Side-chain edits in a minibinder for a DUF1488 domain-containing protein

The target is a DUF1488 domain-containing protein, or possibly one domain of it.

Target sequence: MDVIDLMPDVAADRHEISFRLTGHRCEVACAITREALEAQFWLPPDAGQVRMLKAFADGRRRIMAVAERKVHLRPGEPVRLTADDFQIRR

The binding site pairs a helical face with an extended stretch near the target's N-terminus. The binder, a 92-residue minibinder, meets it with two helices and the loop between them.

Starting binder sequence: MTRRERVQLVHDQFMINAELIVLTLDLLEENRSRHLRRRLRRQLRRTARKFKRKRRELKELLRENPDASEEIRRNYRENSRDYDERMRRYRQ

Co-folded model of the target and the binder:
Amino acid sequence: MDVIDLMPDVAADRHEISFRLTGHRCEVACAITREALEAQFWLPPDAGQVRMLKAFADGRRRIMAVAERKVHLRPGEPVRLTADDFQIRR
Amino acid sequence: MTRRERVQLVHDQFMINAELIVLTLDLLEENRSRHLRRRLRRQLRRTARKFKRKRRELKELLRENPDASEEIRRNYRENSRDYDERMRRYRQ
């Protein structure tokens, strides 16, 4: 998997951002929750769509890395990233 | 819809397209795949067209609404300047 897909989309209810993870021969539908952005990517509470998109863009490398790991665990399935997916293992 | 609400809506649409342009340009710098770069260039053209349209709409709304917030005016100026500089650099 090489790149976060080209048009991340903030859901109308602002509870998540959908995006696609693009590989050599496949695309995987992904989403990251608002709560993950708040917990791990400095999104202020009650922030609007612009702030959500900025948080996503600033954190894109970490978001992509976590998404790729989940894709490998369940190939072909859509991936939803929550705050728990970004916790450091102990 | 009120005049204030329309100004805010067009401002938010302008800002969304500004952020998508920055993301797309960053991805173009980071990726060397021919397939992804073609898709990113196509996205850039579409998003730049939308940004320029919203920039023009926002400029007109700000002229018509002299009491619009200074934050919105600052965002207009700063993101317009950032867009012009980034696109100039990209085309080099």

The helical face runs from target Q49 to M64, and the extended stretch from target D2 to P8. Everything said here about structures and binding comes from computation rather than measurement. Edits are always in the binder, and each mutant is compared with the reference, the best design so far, which at first is the starting sequence.

1. Will N31H/Q43S let the binder engage the target more strongly? Prediction: No, less strongly. In the binder's loop, N31 rests on target V3, whereas histidine finds no lasting partner. On helix 2, Q43 hydrogen-bonds to the backbone of target L6 and M7, while the shorter serine only grazes M7. Either edit could be responsible.

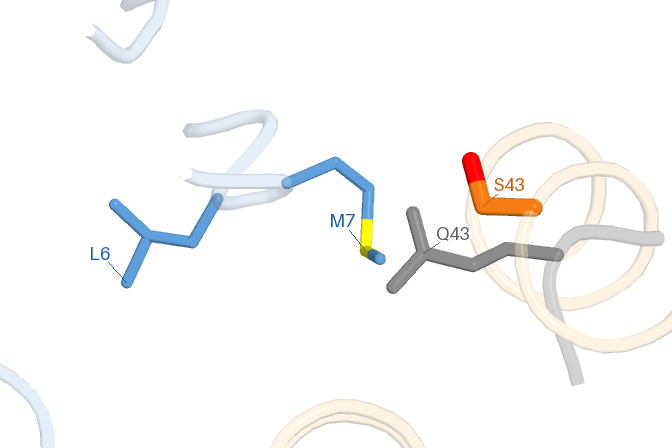
Q43S beside target L6 and M7, with the old side chain gray, the new one orange and target residues blue. These views use one predicted model apiece and draw its polar contacts as dashes; the discussion ignores those that don't recur across predictions.

2. Does the N31R/Q43V mutant show enhanced affinity over the reference? Prediction: No, greatly diminished. The edits replace the side chains that meet target V3, L6 and M7. Neither new residue can be placed reliably, so the contacts cannot explain the drop.

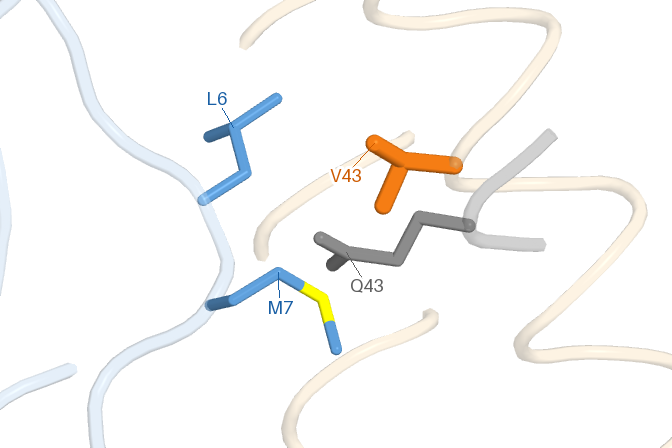
Q43V with target L6 and M7.

3. How does the L23M mutant stack up against the reference on binding? Prediction: Far ahead of it. On helix 1, leucine touches target P8; methionine keeps that contact and adds target L53, F56 and A57. Its flexible chain may fit this nonpolar patch better than leucine's forked tip. Elsewhere, binder D12 gains target V50 and binder L40 gains target I4, while binder E19, D26 and L36 lose contacts with target K54, R60 and V3, respectively. L23M is carried forward.

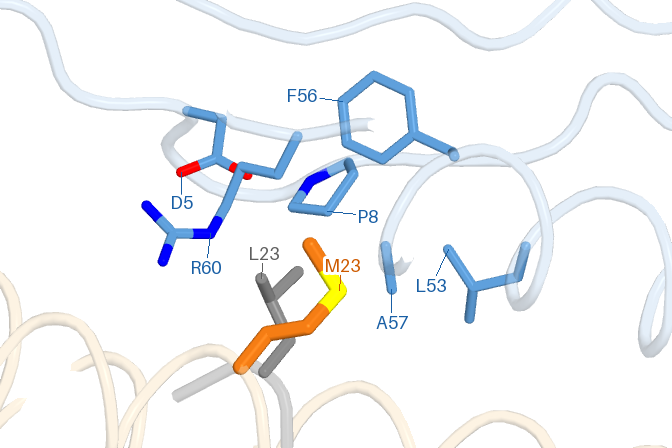
L23M among target D5, P8, L53, F56, A57 and R60.

4. Will L27W let the binder engage the target more strongly? Prediction: No, much less strongly. L27 on helix 1 lies against target I4. Tryptophan spreads over target V3, I4, D5 and M64, and binder D26 regains a salt bridge with target R60. These added contacts do not explain the loss, though the large ring may be hard to accommodate.

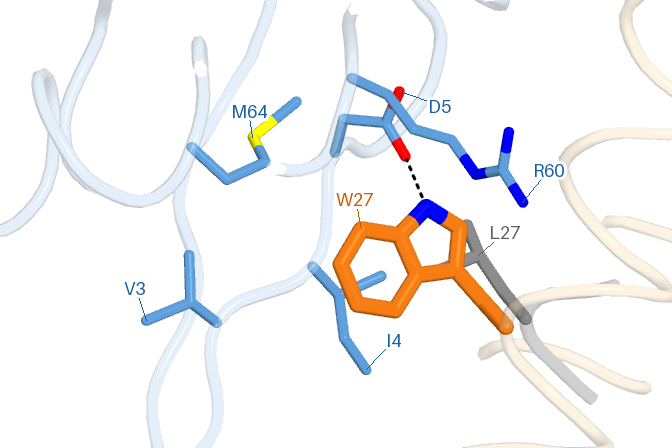
L27W with target V3, I4, D5, R60 and M64.

5. Does the I16M/R39H mutant show enhanced affinity over the reference? Prediction: No, sharply diminished. I16 on helix 1 nestles against target Q49, V50 and L53, while R39 on helix 2 lies on target L6 and forms a salt bridge with target E27. The placement of both replacements is uncertain, and neither can be blamed alone.

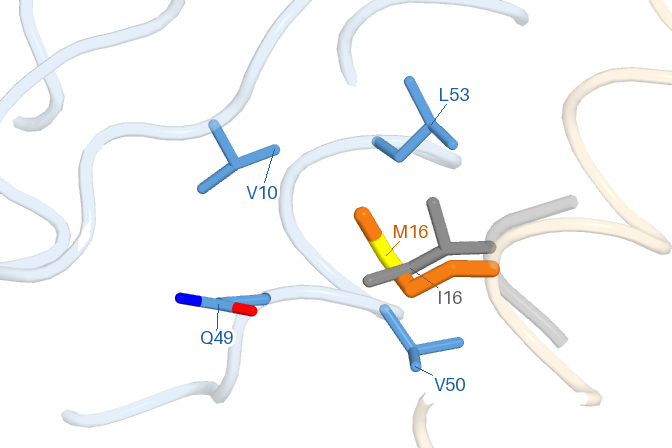
I16M near target V10, Q49, V50 and L53.

6. How does the E19I mutant stack up against the reference on binding? Prediction: Ahead of it. Glutamate at this helix 1 position contacts target L53, and isoleucine contacts both L53 and K54. A compact nonpolar group probably suits the leucine and the lysine's hydrocarbon stem better than a carboxylate does. Although binder Q43 loses its hydrogen bond to the target M7 backbone, E19I joins L23M in the reference.

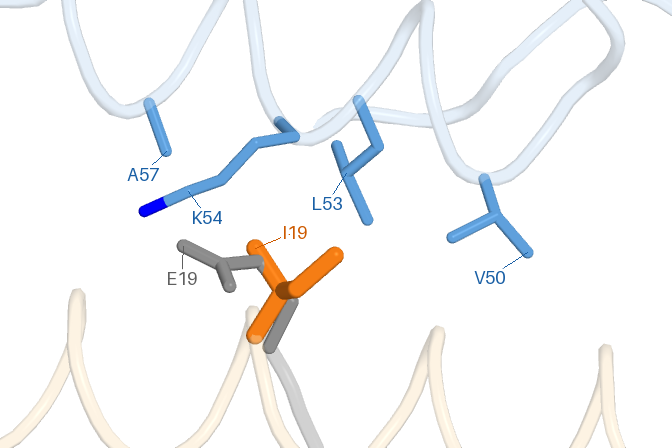
E19I with target V50, L53, K54 and A57.

7. Will N31F/L40I let the binder engage the target more strongly? Prediction: No, about as strongly. N31 now sits on target I4, and phenylalanine covers target V3 as well. At binder position 40, leucine and isoleucine both meet target I4. Together the edits give slightly broader contact but no net benefit.

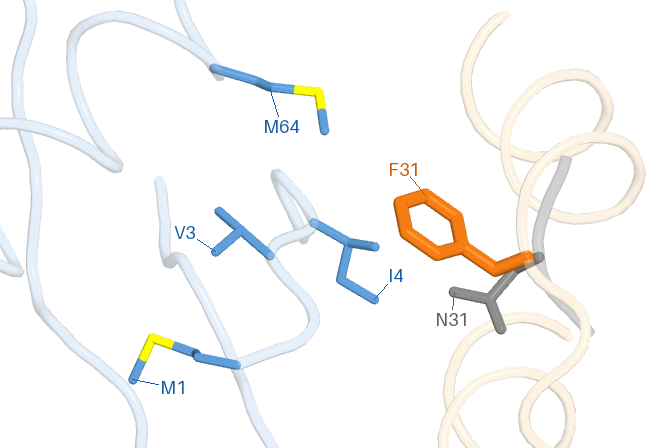
N31F near target M1, V3, I4 and M64.

8. Does the Q43D mutant show enhanced affinity over the reference? Prediction: No, comparable. Glutamine leans on target L6, and aspartate on neighboring M7 instead. The position appears to tolerate a shorter, negatively charged side chain.

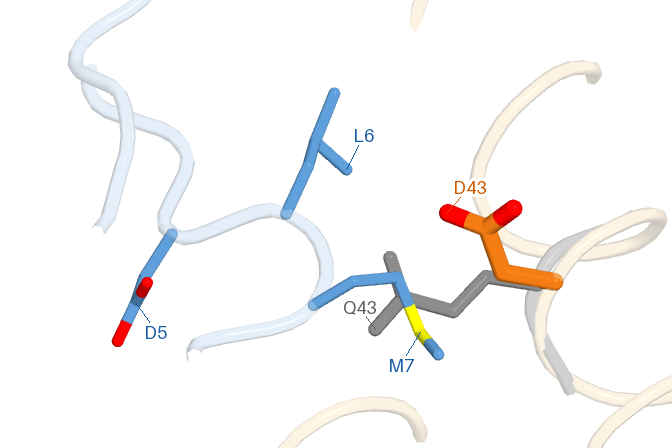
Q43D beside target D5, L6 and M7.

9. How does the M23I mutant stack up against the reference on binding? Prediction: Roughly level. Methionine reaches target P8, F56 and A57, while isoleucine keeps only A57. Since the smaller footprint costs little, methionine's earlier advantage over leucine may owe more to shape than to reach.

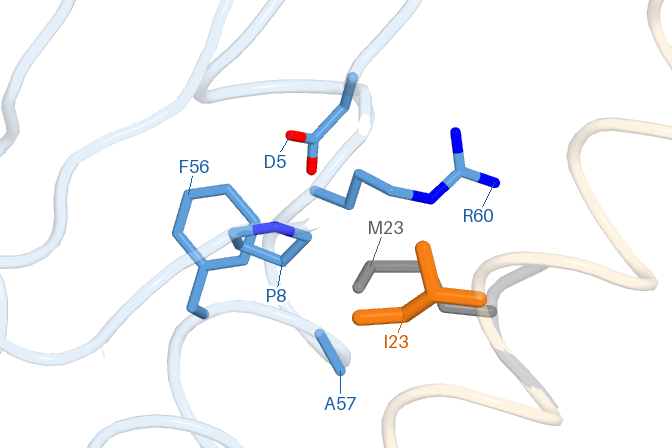
M23I with target D5, P8, F56, A57 and R60.

10. Will I19W let the binder engage the target more strongly? Prediction: No, far less strongly. Isoleucine fits against target L53 and K54, but no dependable arrangement emerges for tryptophan. Its ring system may be too bulky, which suggests that nonpolar character alone is not enough here.

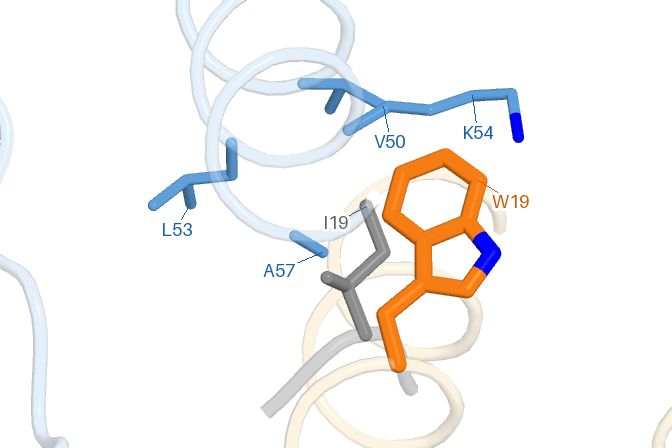
I19W near target V50, L53, K54 and A57.

11. Does the Q43S mutant show enhanced affinity over the reference? Prediction: No, comparable. Glutamine's packing against target L6 gives way to faint contact with L6 and M7, and binder L40 parts from target I4. This hints that serine alone did not cause mutant 1's decline, although the reference has since changed.

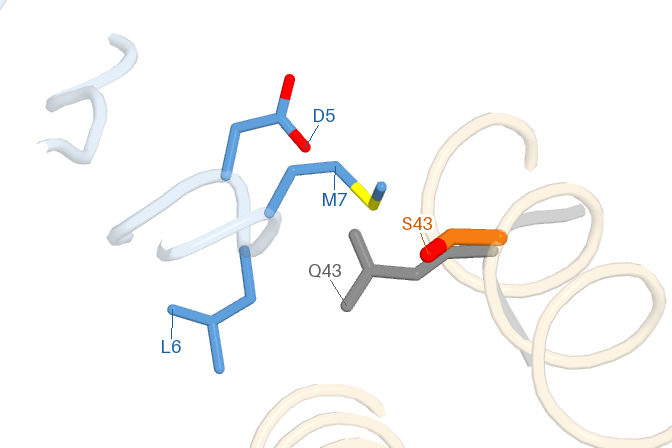
Q43S with target D5, L6 and M7.

12. How does the N31W mutant stack up against the reference on binding? Prediction: About level. Asparagine contacts target I4, whereas tryptophan merely brushes target V3, and binder R39 gains a hydrogen bond to target T22. The loop may leave room for a big ring without giving it much to hold.

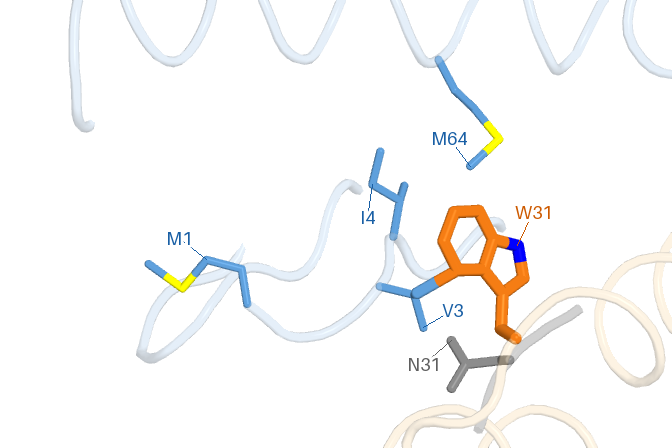
N31W beside target M1, V3, I4 and M64.

13. Will T47L let the binder engage the target more strongly? Prediction: No, about as strongly. T47 on helix 2 has no consistent partner, and leucine extends to target M7. The new nonpolar contact may be too peripheral to matter.

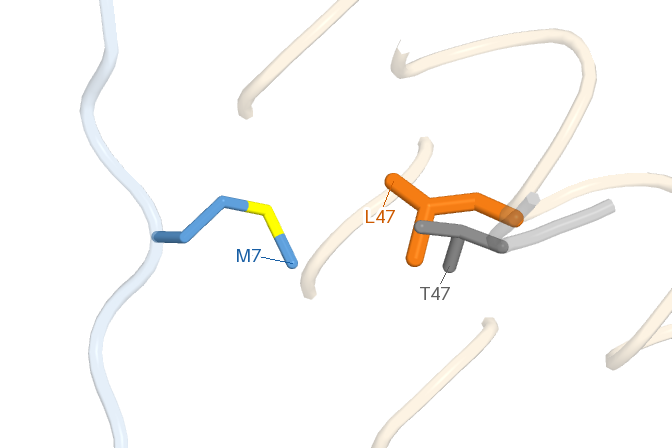
T47L next to target M7.

14. Does the L27Q/N31V mutant show enhanced affinity over the reference? Prediction: Yes, enhanced. L27 only skims target I4, D5 and R60; glutamine settles against them and hydrogen-bonds to the D5 backbone. V31 keeps asparagine's contact with target I4. Elsewhere, binder M23 trades target P8 for L53, binder L36 reaches target G23, and binder Q43 recovers its bond to the target M7 backbone. An amide satisfying an exposed backbone group is a plausible cause, but neither edit is tested alone. Both are carried forward.

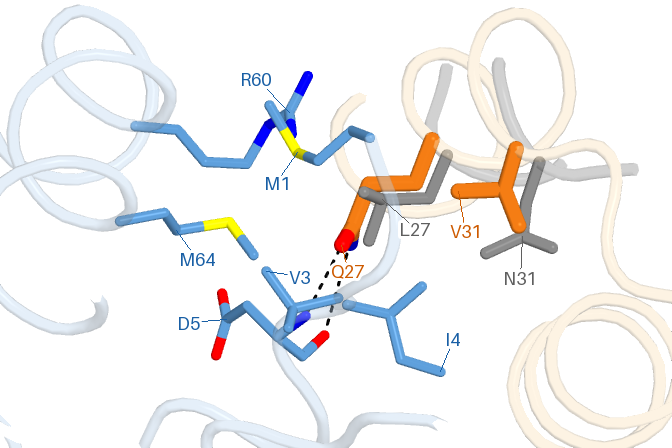
L27Q/N31V with target M1, V3, I4, D5, R60 and M64.

15. How does the R46K mutant stack up against the reference on binding? Prediction: Roughly level. R46 on helix 2 hardly reaches target M7, and lysine keeps the positive charge without any persistent contact. Binder Q43 also stops packing against target M7, at little apparent cost.

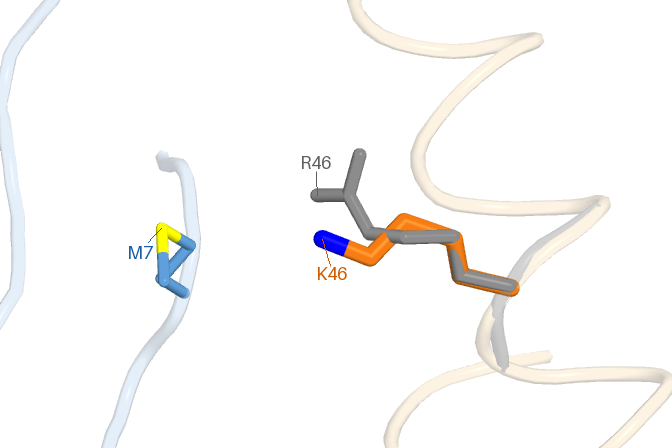
R46K near target M7.

16. Will M23I let the binder engage the target more strongly now that it carries Q27 and V31? Prediction: No, about as strongly. Methionine spans target L53, F56, A57 and R60, while isoleucine retains F56 and A57. Binder Q43 also loses its packing against target L6 and M7. Isoleucine again seems an adequate substitute.

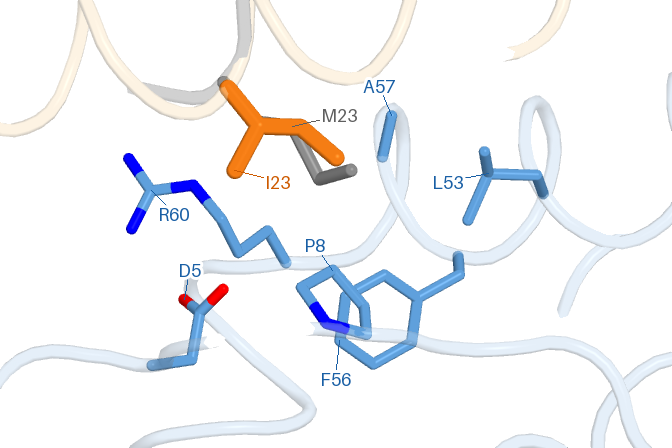
M23I among target D5, P8, L53, F56, A57 and R60.

17. Does the R39M mutant show enhanced affinity over the reference? Prediction: No, comparable. Methionine keeps arginine's contact with target L6 and adds target T22, but cannot form the salt bridge with target E27. Binder Q43 loosens from target L6 and M7. The charge pair appears dispensable, at least when a long nonpolar chain takes its place.

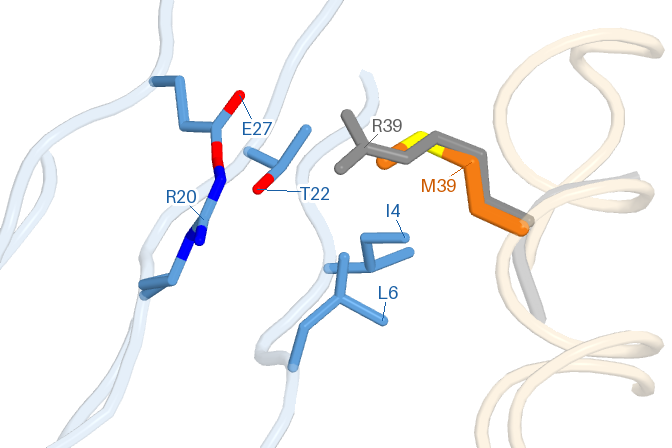
R39M with target I4, L6, R20, T22 and E27.

18. How does the Q43S mutant stack up on binding against a reference that now includes L27Q/N31V? Prediction: Essentially level. Glutamine lies along target L6 and M7 and bonds to the M7 backbone, while serine scarcely meets L6. Even a backbone hydrogen bond can add little, perhaps because water readily replaces it.

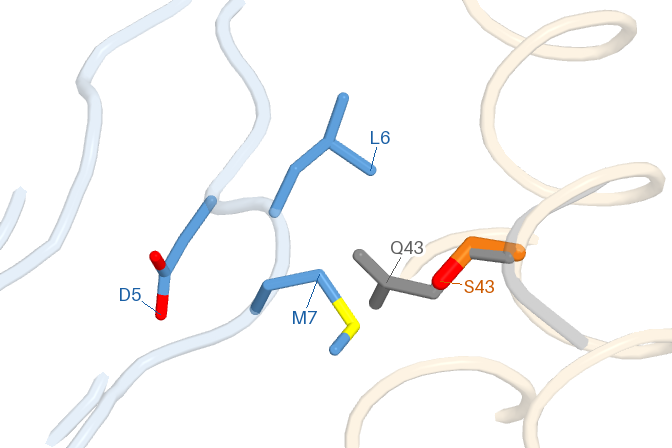
Q43S alongside target D5, L6 and M7.

19. Will E30L let the binder engage the target more strongly? Prediction: No, about as strongly. E30 on helix 1 forms salt bridges with target R60 and R61, whereas leucine makes no stable contact. Packing is also lost between binder M23 and target L53, and between binder Q43 and target L6 and M7. The salt bridges may barely repay the cost of stripping water from their charges.

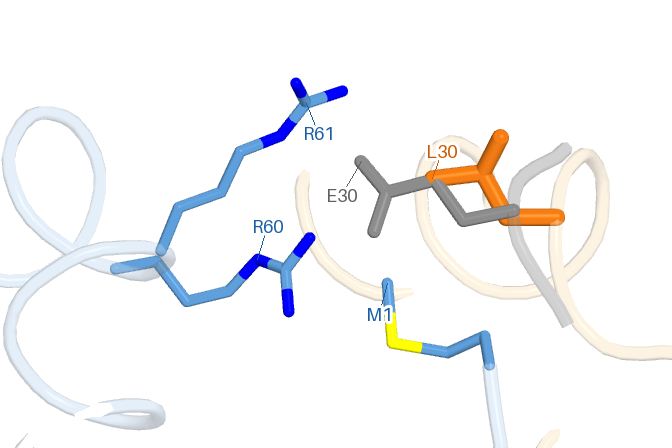
E30L near target M1, R60 and R61.

The best design overall is mutant 14, which carries E19I/L23M/L27Q/N31V and is predicted to bind far better than the start.

Final binder sequence: MTRRERVQLVHDQFMINAILIVMTLDQLEEVRSRHLRRRLRRQLRRTARKFKRKRRELKELLRENPDASEEIRRNYRENSRDYDERMRRYRQ

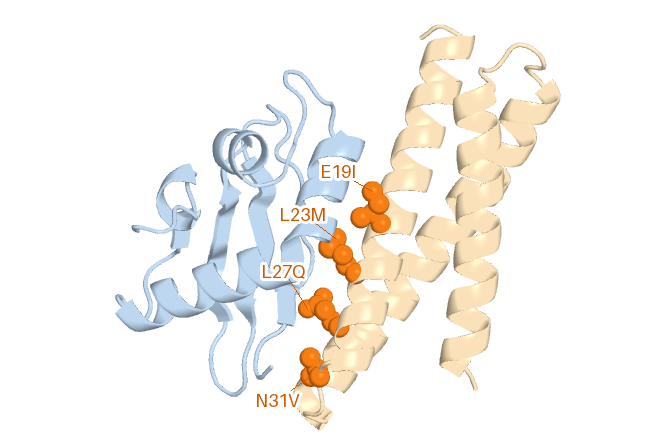
The final complex, with the target pale blue, the binder pale orange and side chains that differ from the start as orange spheres.

For this target, the predictions favor moderately sized nonpolar side chains along binder helix 1. The clearest preferences are isoleucine at position 19, against target L53 and K54, and methionine or isoleucine at 23, by target F56 and A57. Binder I16 and L20 extend this surface, though neither is tested alone. Toward the target's N-terminal stretch, the favored pair is glutamine at 27, bonding to the target D5 backbone, with valine at 31 on target I4.

The predictions are more lenient elsewhere. The salt bridges of binder E30 and R39 and the backbone bond of binder Q43 can each be given up separately, and the edits at 46 and 47 change little. They disfavor glutamate at 19, leucine at 23, tryptophan at 19 or 27, and the combinations I16M/R39H, N31H/Q43S and N31R/Q43V. Overall, they favor side chains that suit the local shape and polarity over those that simply touch more of the target.